An isoleucine on the last strand of the target, just ahead of its C-terminal tail, lies in a site that combines hydrophobic strands with polar loops. The target is the thiamine biosynthesis protein ThiS from Flavivirga eckloniae, and the binder is a 119-residue nanobody. All structures and binding effects here are computed by a model, not measured.

Target sequence: MPRGLAPRHFIQTIKIVLFMIKISVNETTMEVEETTTISKLLTKIKSPSNGIAFAINNKIIAKEQWDSYYFNLNDNILIIQATQGG

Starting nanobody: QVQLQESGGGLVQAGGSLRLSCAASGITVSGNILAWYRQTPGKQRERIAIIGSSGSTDYVDSVKGRFTISRDDAKNTMYLQMNSLIPEDTAVYYCNLIYRALGRIRPFWGRGTQVTVSS

This is the structural model for those sequences.
């Protein structure tokens, strides 16, 4: 008696290709998606958004730009606290 | 030896102006981030102005429109123009240079200059 095989459902896999880029944050290398903004990076690393300055390659990026500012490969980021405690 | 030396502090009437200078020796300011900090007794030292290597700036809200940070890389000097001074601006003001080399970040600090604003 032949065994009947039900056709397998073809499961379509939607592959989302996210390009990762290497950046440096306070001299620590990390990878982020190329669509990452400054605001998203701060959330990812759990940095407060108040009381800091943000520099990319020694250029200060004003807070008003953080929601729409993207990174390039090998960007050097400095996060500089506004207060210096002992 | 790296030295940052502030000058231009002193006593000034409310509403007056002062210009602070920070002269660097043993290190070049060109290419580095520079900042002015201030500190009152019992509080943490706070950054009030910062300038990037290409001249981009940022300020804390309490000094925006009154203070202007600038740099003169040819003279190896940074400035803070302080206008419309108020008693709350009374503090010791510090020059700061953030040096990056060999994958390391090293801050250098001046000794500070006192600014006193009388009512």
């Amino acid at each position: 008696m032949p065994r009947g095989l039900a056709p397998r459902h073809f499961i379509q896999t939607i592959k989302i290709v996210l390009f990762m880029i290497k950046i440096s944050v306070n001299e620590t290398t990390m990878e982020v998606e190329e669509t990452t903004t400054i605001s998203k990076l701060l959330t990812k690393i759990k940095s407060p958004s108040n009381g800091i300055a943000f520099a990319i390659n020694n250029k200060i990026i004003a807070k008003e730009q953080w929601d729409s500012y993207y990174f390039n490969l090998n960007d050097n980021i400095l996060i500089i606290q506004a207060t210096q405690g002992g | 030896q790296v030295q940052l030396q502030e000058s231009g502090g002193g006593l000034v009437q409310a509403g007056g102006s002062l210009r602070l200078s920070c002269a660097a020796s043993g290190i070049t300011v060109s290419g580095n981030i520079l900042a002015w900090y201030r500190q009152t007794p019992g509080k943490q030292r706070e950054r009030i102005a910062i300038i990037g290597s290409s001249g981009s700036t940022d300020y804390v809200d309490s000094v925006k429109g009154r203070f202007t940070i600038s740099r003169d890389d040819a003279k190896n000097t940074m400035y803070l123009q302080m206008n419309s001074l108020i008693p709350e601006d009374t503090a010791v003001y510090y020059c700061n240079l953030i040096y990056r080399a060999l994958g390391r970040i090293r801050p250098f600090w001046g000794r500070g200059t006192q600014v006193t604003v009388s009512s």

Numbering runs sequentially along each chain. At the start, binder I33 and I98 rest against that isoleucine, target I80. The nanobody's CDR2 lies along target N58 and I60, its CDR3 reaches target E27 and L78, and its framework meets the tail. Each trial swaps binder residues in the parent sequence, the best design so far.

Trial 1 combines I33→V, S53→T and I105→L, and predicted affinity falls sharply. In the parent, CDR1's I33 touches target N58, I60 and I80, CDR2's S53 pairs with the N58 backbone, and CDR3's I105 meets N26, E27 and L78. The variant cannot be placed reliably, so the cause is unresolved.

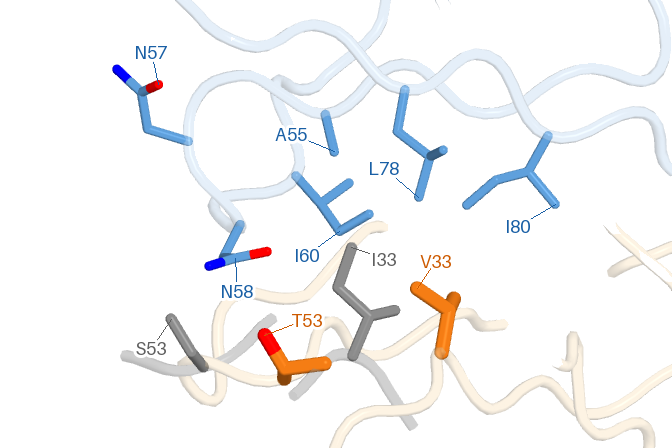
I33→V and S53→T near target N58, I60 and I80, with old side chains gray, new ones orange and target residues blue. Throughout, dashed lines are the polar contacts of just the one model drawn; the text goes by what most predictions agree on, which may be fewer bonds.

With G31→N, I33→M and I98→D, trial 2 is a poorer predicted binder. G31 in CDR1 hydrogen-bonds to target N58 through its backbone, while I33 and CDR3's I98 cover target I80. A charge beside that hydrophobic residue may be costly, though the variant's pose is too uncertain to tell.

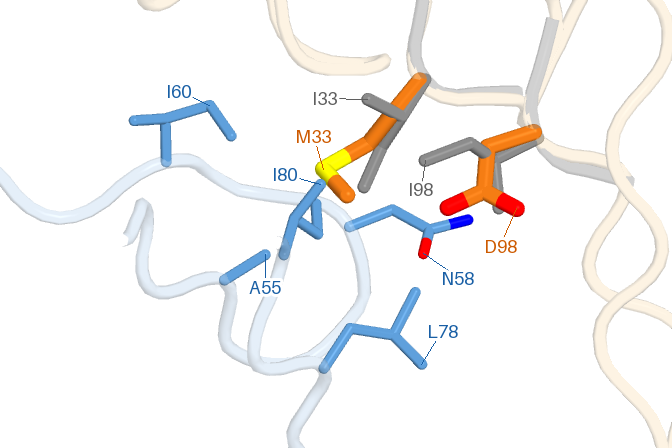
I33→M and I98→D, overlaid on the parent's pose, near target N58, I60 and I80.

Trial 3 makes one swap, S54→E in CDR2, and predicted affinity rises. The serine has no lasting contact, whereas the glutamate grazes target K59, and binder S53 gains a hydrogen bond to the target N58 backbone. An acid near the lysine plausibly helps, although no salt bridge appears. This becomes the parent sequence.

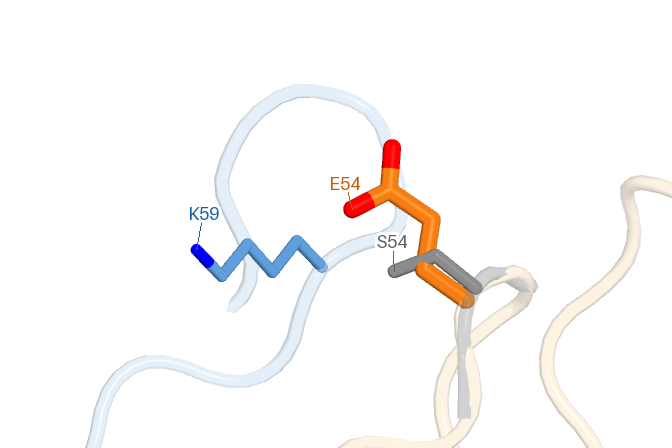
S54→E beside target K59.

In trial 4, the CDR3 swaps I98→V, R100→V and R104→D decrease predicted affinity steeply. V98 no longer holds target I80. V100 keeps target L78 but loses the arginine's salt bridge to E27 and hydrogen bond to N58. D104 gains a backbone hydrogen bond to target E27, yet replacing two arginines near this acid probably worsens the charge match.

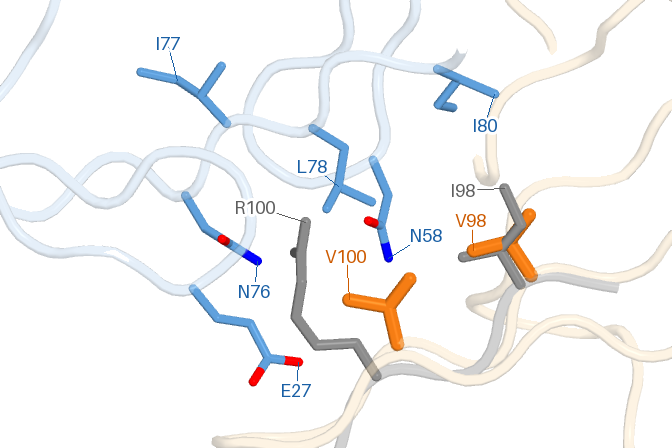
R100→V and I98→V near target E27, N58, L78 and I80.

Trial 5 introduces S56→G, I98→L and I105→L and gives a better predicted binder. G56 in CDR2 gives up the serine's hydrogen bond to target I60, and L98 only brushes I80. L105 moves from target N26, E27 and L78 onto I80, a natural hydrophobic partner. Binder E54 gains backbone pairing with target N58, binder G31 and I33 release N58, and framework Y37 gains a hydrogen bond to the target T83 backbone. No swap can be credited alone, and all three enter the parent sequence.

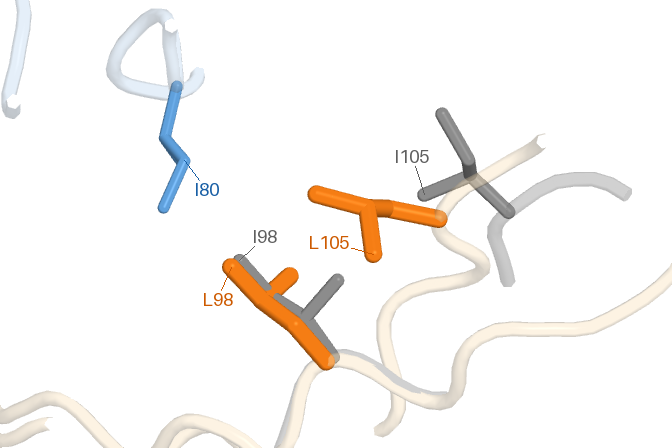
I105→L and I98→L beside target I80, with the old binder overlaid on the new pose.

Predicted affinity falls heavily in trial 6, which carries G52→L, D58→Y and L105→I. In CDR2, G52 lies just against target N58 and I60, and D58 touches target A62 and hydrogen-bonds to the K63 backbone. Larger side chains may crowd this edge, but no dependable pose shows that, or whether I105 keeps target I80.

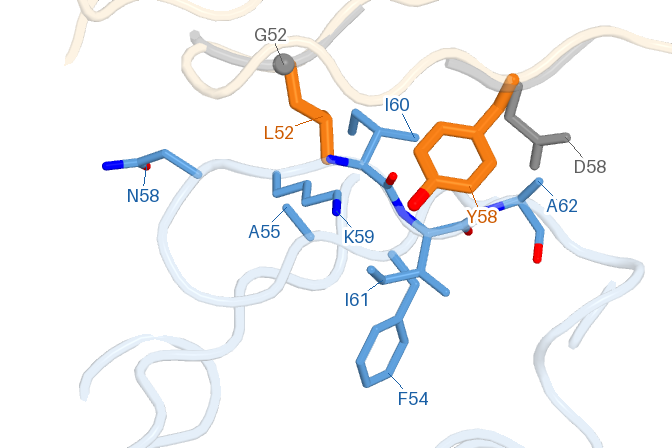
D58→Y and G52→L, overlaid on the parent's pose, near target N58, I60 and A62.

Trial 7 applies I33→V, S53→N and D58→T, and predicted affinity decreases. The nanobody docks differently: V33 meets target T35 instead of I80, N53 loses the backbone pairing with target N58, and T58 hydrogen-bonds to the target Y70 backbone. The new contacts apparently do not make up for the old ones.

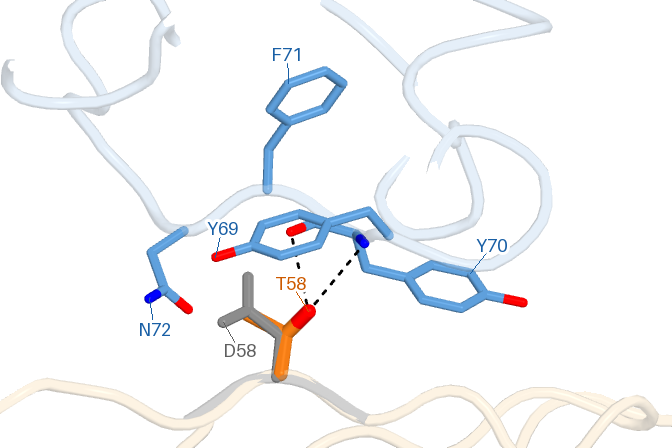
D58→T near target Y69, Y70 and F71, with the old binder overlaid on the new pose.

E54→S, G56→S and L102→D make trial 8 a much poorer predicted binder. S54 loses the backbone pairing with target N58 and only skims K59. S56 regains its hydrogen bond to target I60, but binder G55 loses its own backbone pairing there. CDR3 position 102 makes no lasting contact either way. Disturbed CDR2 pairing is a plausible cause.

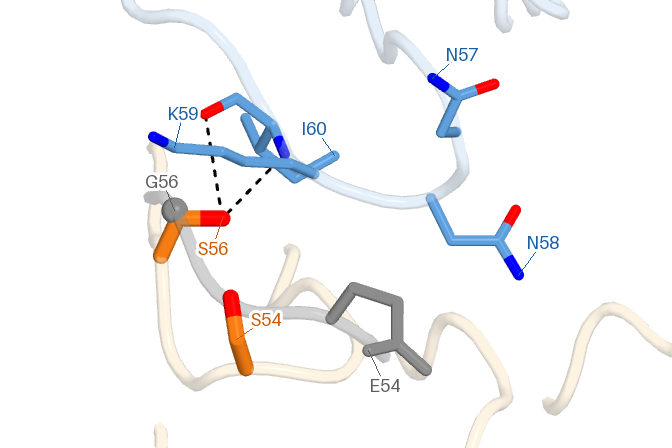
E54→S and G56→S near target N58, K59 and I60.

For trial 9, with G52→L, G56→L and D58→N, predicted affinity decreases greatly. Both glycines lie close to target I60, where leucines may not fit, and asparagine removes the charge from the side chain facing the target K63 backbone. Without a trustworthy pose, these remain inferences.

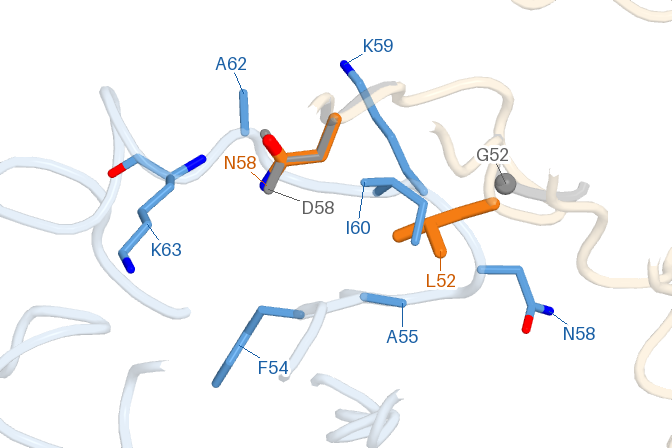
D58→N and G52→L, overlaid on the parent's pose, near target I60, A62 and K63.

Trial 10 tests D58→T alone, and predicted affinity falls sharply. No clear pose emerges, but the loss belongs to this swap. The aspartate's hydrogen bond to the target K63 backbone seems to outweigh any repulsion from nearby target E64. A carboxylate is a strong acceptor for a backbone amide, which may explain why the tyrosine, asparagine and threonine variants all fare poorly.

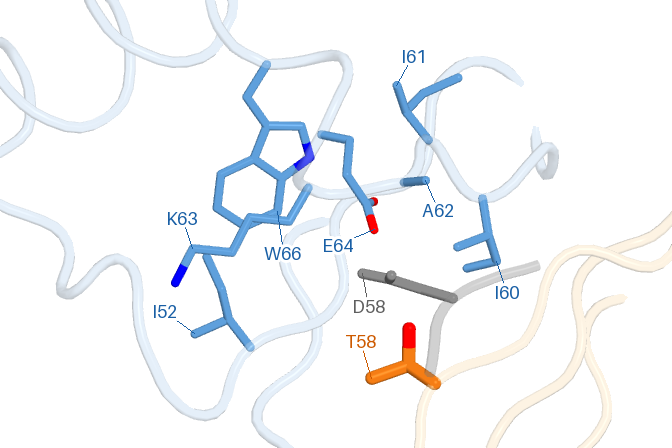
D58→T near target A62, K63 and E64.

In trial 11, A101→V leaves predicted affinity about the same. Neither side chain at this CDR3 position keeps contact with the target, so the added bulk has little to act on. The parent sequence keeps its alanine.

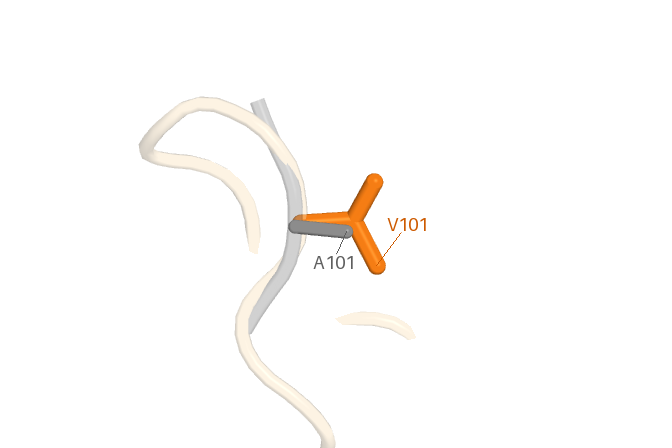
A101→V, with no target residue close enough to be drawn.

Trial 12, T57→M in CDR2, also leaves predicted affinity essentially unchanged. Both residues only graze target I60 and A62. Elsewhere, binder Y37 moves its hydrogen bond from target T83 to A82, binder L98 settles against I80, and binder K64 loses its packing with E64. These shifts may cancel, and the swap is not kept.

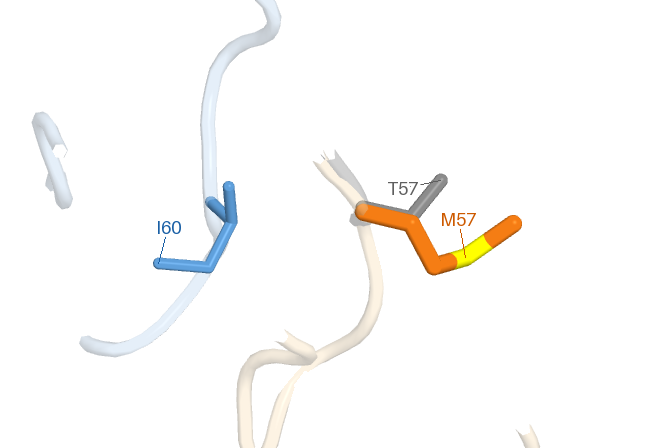
T57→M beside target I60.

Trial 13 brings together I50→M, T57→I and R100→V and is a far poorer predicted binder. In CDR2, M50 keeps target I60 and I80 but loses A53, while I57 stays peripheral. V100 touches target N58 and L78 but cannot form the salt bridge to E27. Binder I33 also leaves I80, so both hydrophobic and charge losses may contribute.

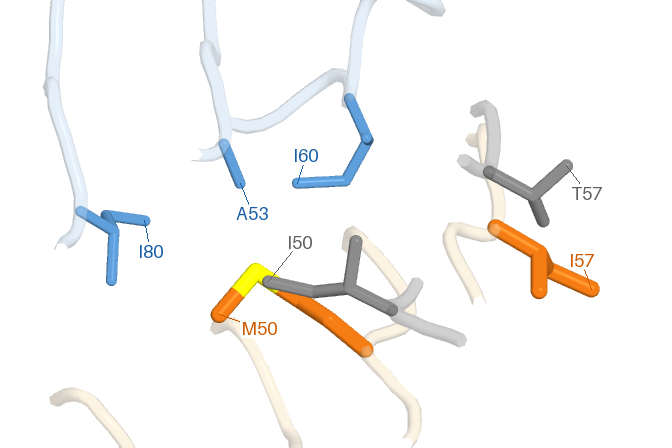
I50→M and T57→I near target A53, I60 and I80.

With T28→S, E54→N and G56→S in trial 14, predicted affinity decreases markedly. CDR1 position 28 stays off the interface. N54 touches target K59 but loses the pairing with N58, S56 hydrogen-bonds to I60, and the pose shifts, taking binder I33 off target I80. As in trial 8, losing the acid and regaining the serine cannot be separated.

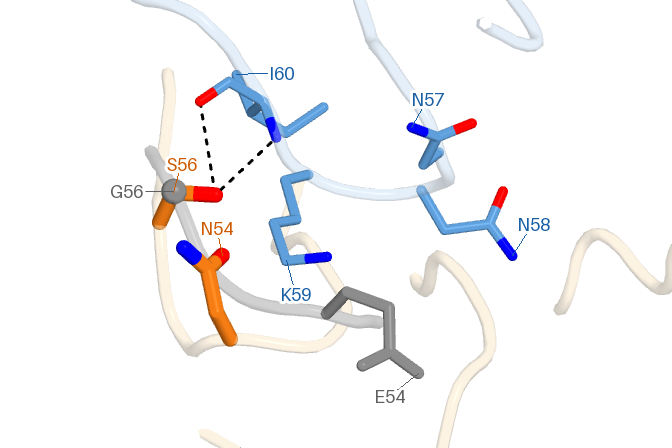
E54→N and G56→S near target N58, K59 and I60.

Trial 15 combines I50→F, R100→N and G103→N, and predicted affinity falls a long way. Phenylalanine may be too large for the spot I50 fills between target A53, I60 and I80. Asparagine at 100 cannot form the salt bridge to target E27, which CDR3's G103 only skirts. The model finds no convincing pose to distinguish these effects.

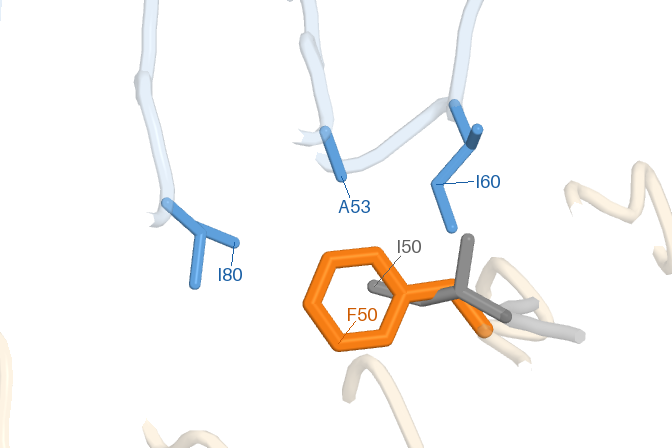
I50→F near target A53, I60 and I80.

I50→L, E54→A and T57→Y yield a much poorer predicted binder in trial 16. The swaps reshape the side chain on the target's hydrophobic patch, remove the acid beside target K59 and add a ring near I60 and A62. The pose is again unresolved, leaving their separate effects unknown.

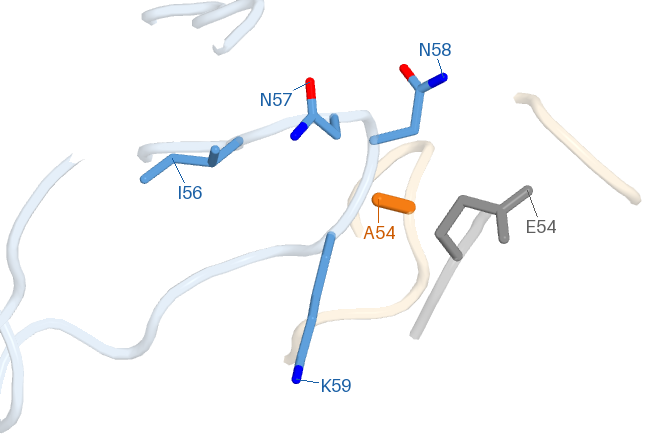
E54→A, overlaid on the parent's pose, near target N57, N58 and K59.

In trial 17, I50→M, G55→S and L105→W lower predicted affinity sharply. M50 keeps target A53, I60 and I80, and S55 preserves the backbone pairing with I60. W105 leaves I80 for target N26, E27, N58 and L78, and the pose shifts, separating binder I33 from I80 and binder Y37 from T83. Reduced cover of I80 may outweigh the tryptophan's new contacts.

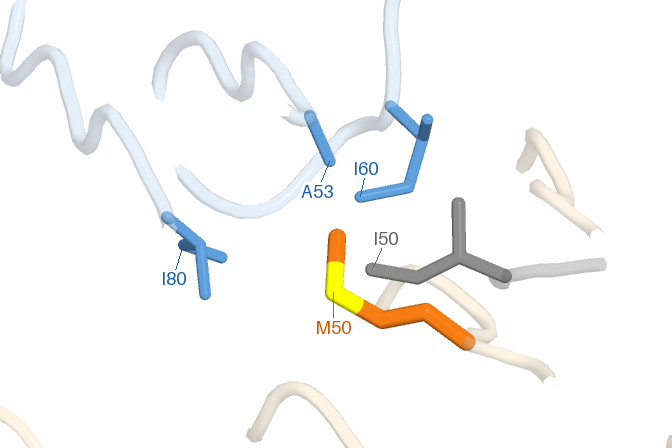
I50→M near target A53, I60 and I80.

The best design is that of trial 5, carrying S54→E, S56→G, I98→L and I105→L. Its predicted affinity is far above that of the start, and its modelled interface is moderately confident.

Final nanobody: QVQLQESGGGLVQAGGSLRLSCAASGITVSGNILAWYRQTPGKQRERIAIIGSEGGTDYVDSVKGRFTISRDDAKNTMYLQMNSLIPEDTAVYYCNLLYRALGRLRPFWGRGTQVTVSS

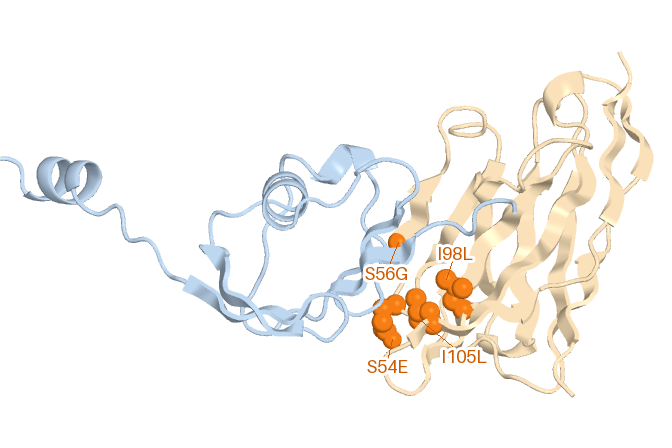
The final complex, with the target pale blue, the binder pale orange and side chains that differ from the start as orange spheres.

The predictions favor medium-sized aliphatic side chains over target I80, supplied by binder I33, I50 and L105, with I50 also covering target A53 and I60. They favor a CDR2 whose residues 53 to 55 pair with the backbone of target N58 and I60, with glycines at 52 and 56. Single swaps give the clearest support to two binder acids: E54 beside target K59, and D58 at the target K63 backbone. Binder R100 and K64 form salt bridges to target E27 and E64 respectively, while framework Y37, Q44, R47 and W109 hold the tail.

In these predictions, the clearest change to avoid is threonine in place of binder D58. Bulk at binder positions 52, 56 or 105, an acid at 98, and replacing I50 or R100 also accompany losses, though only in combined swaps. Methionine at 57 and valine at 101 are tolerated but bring no predicted gain.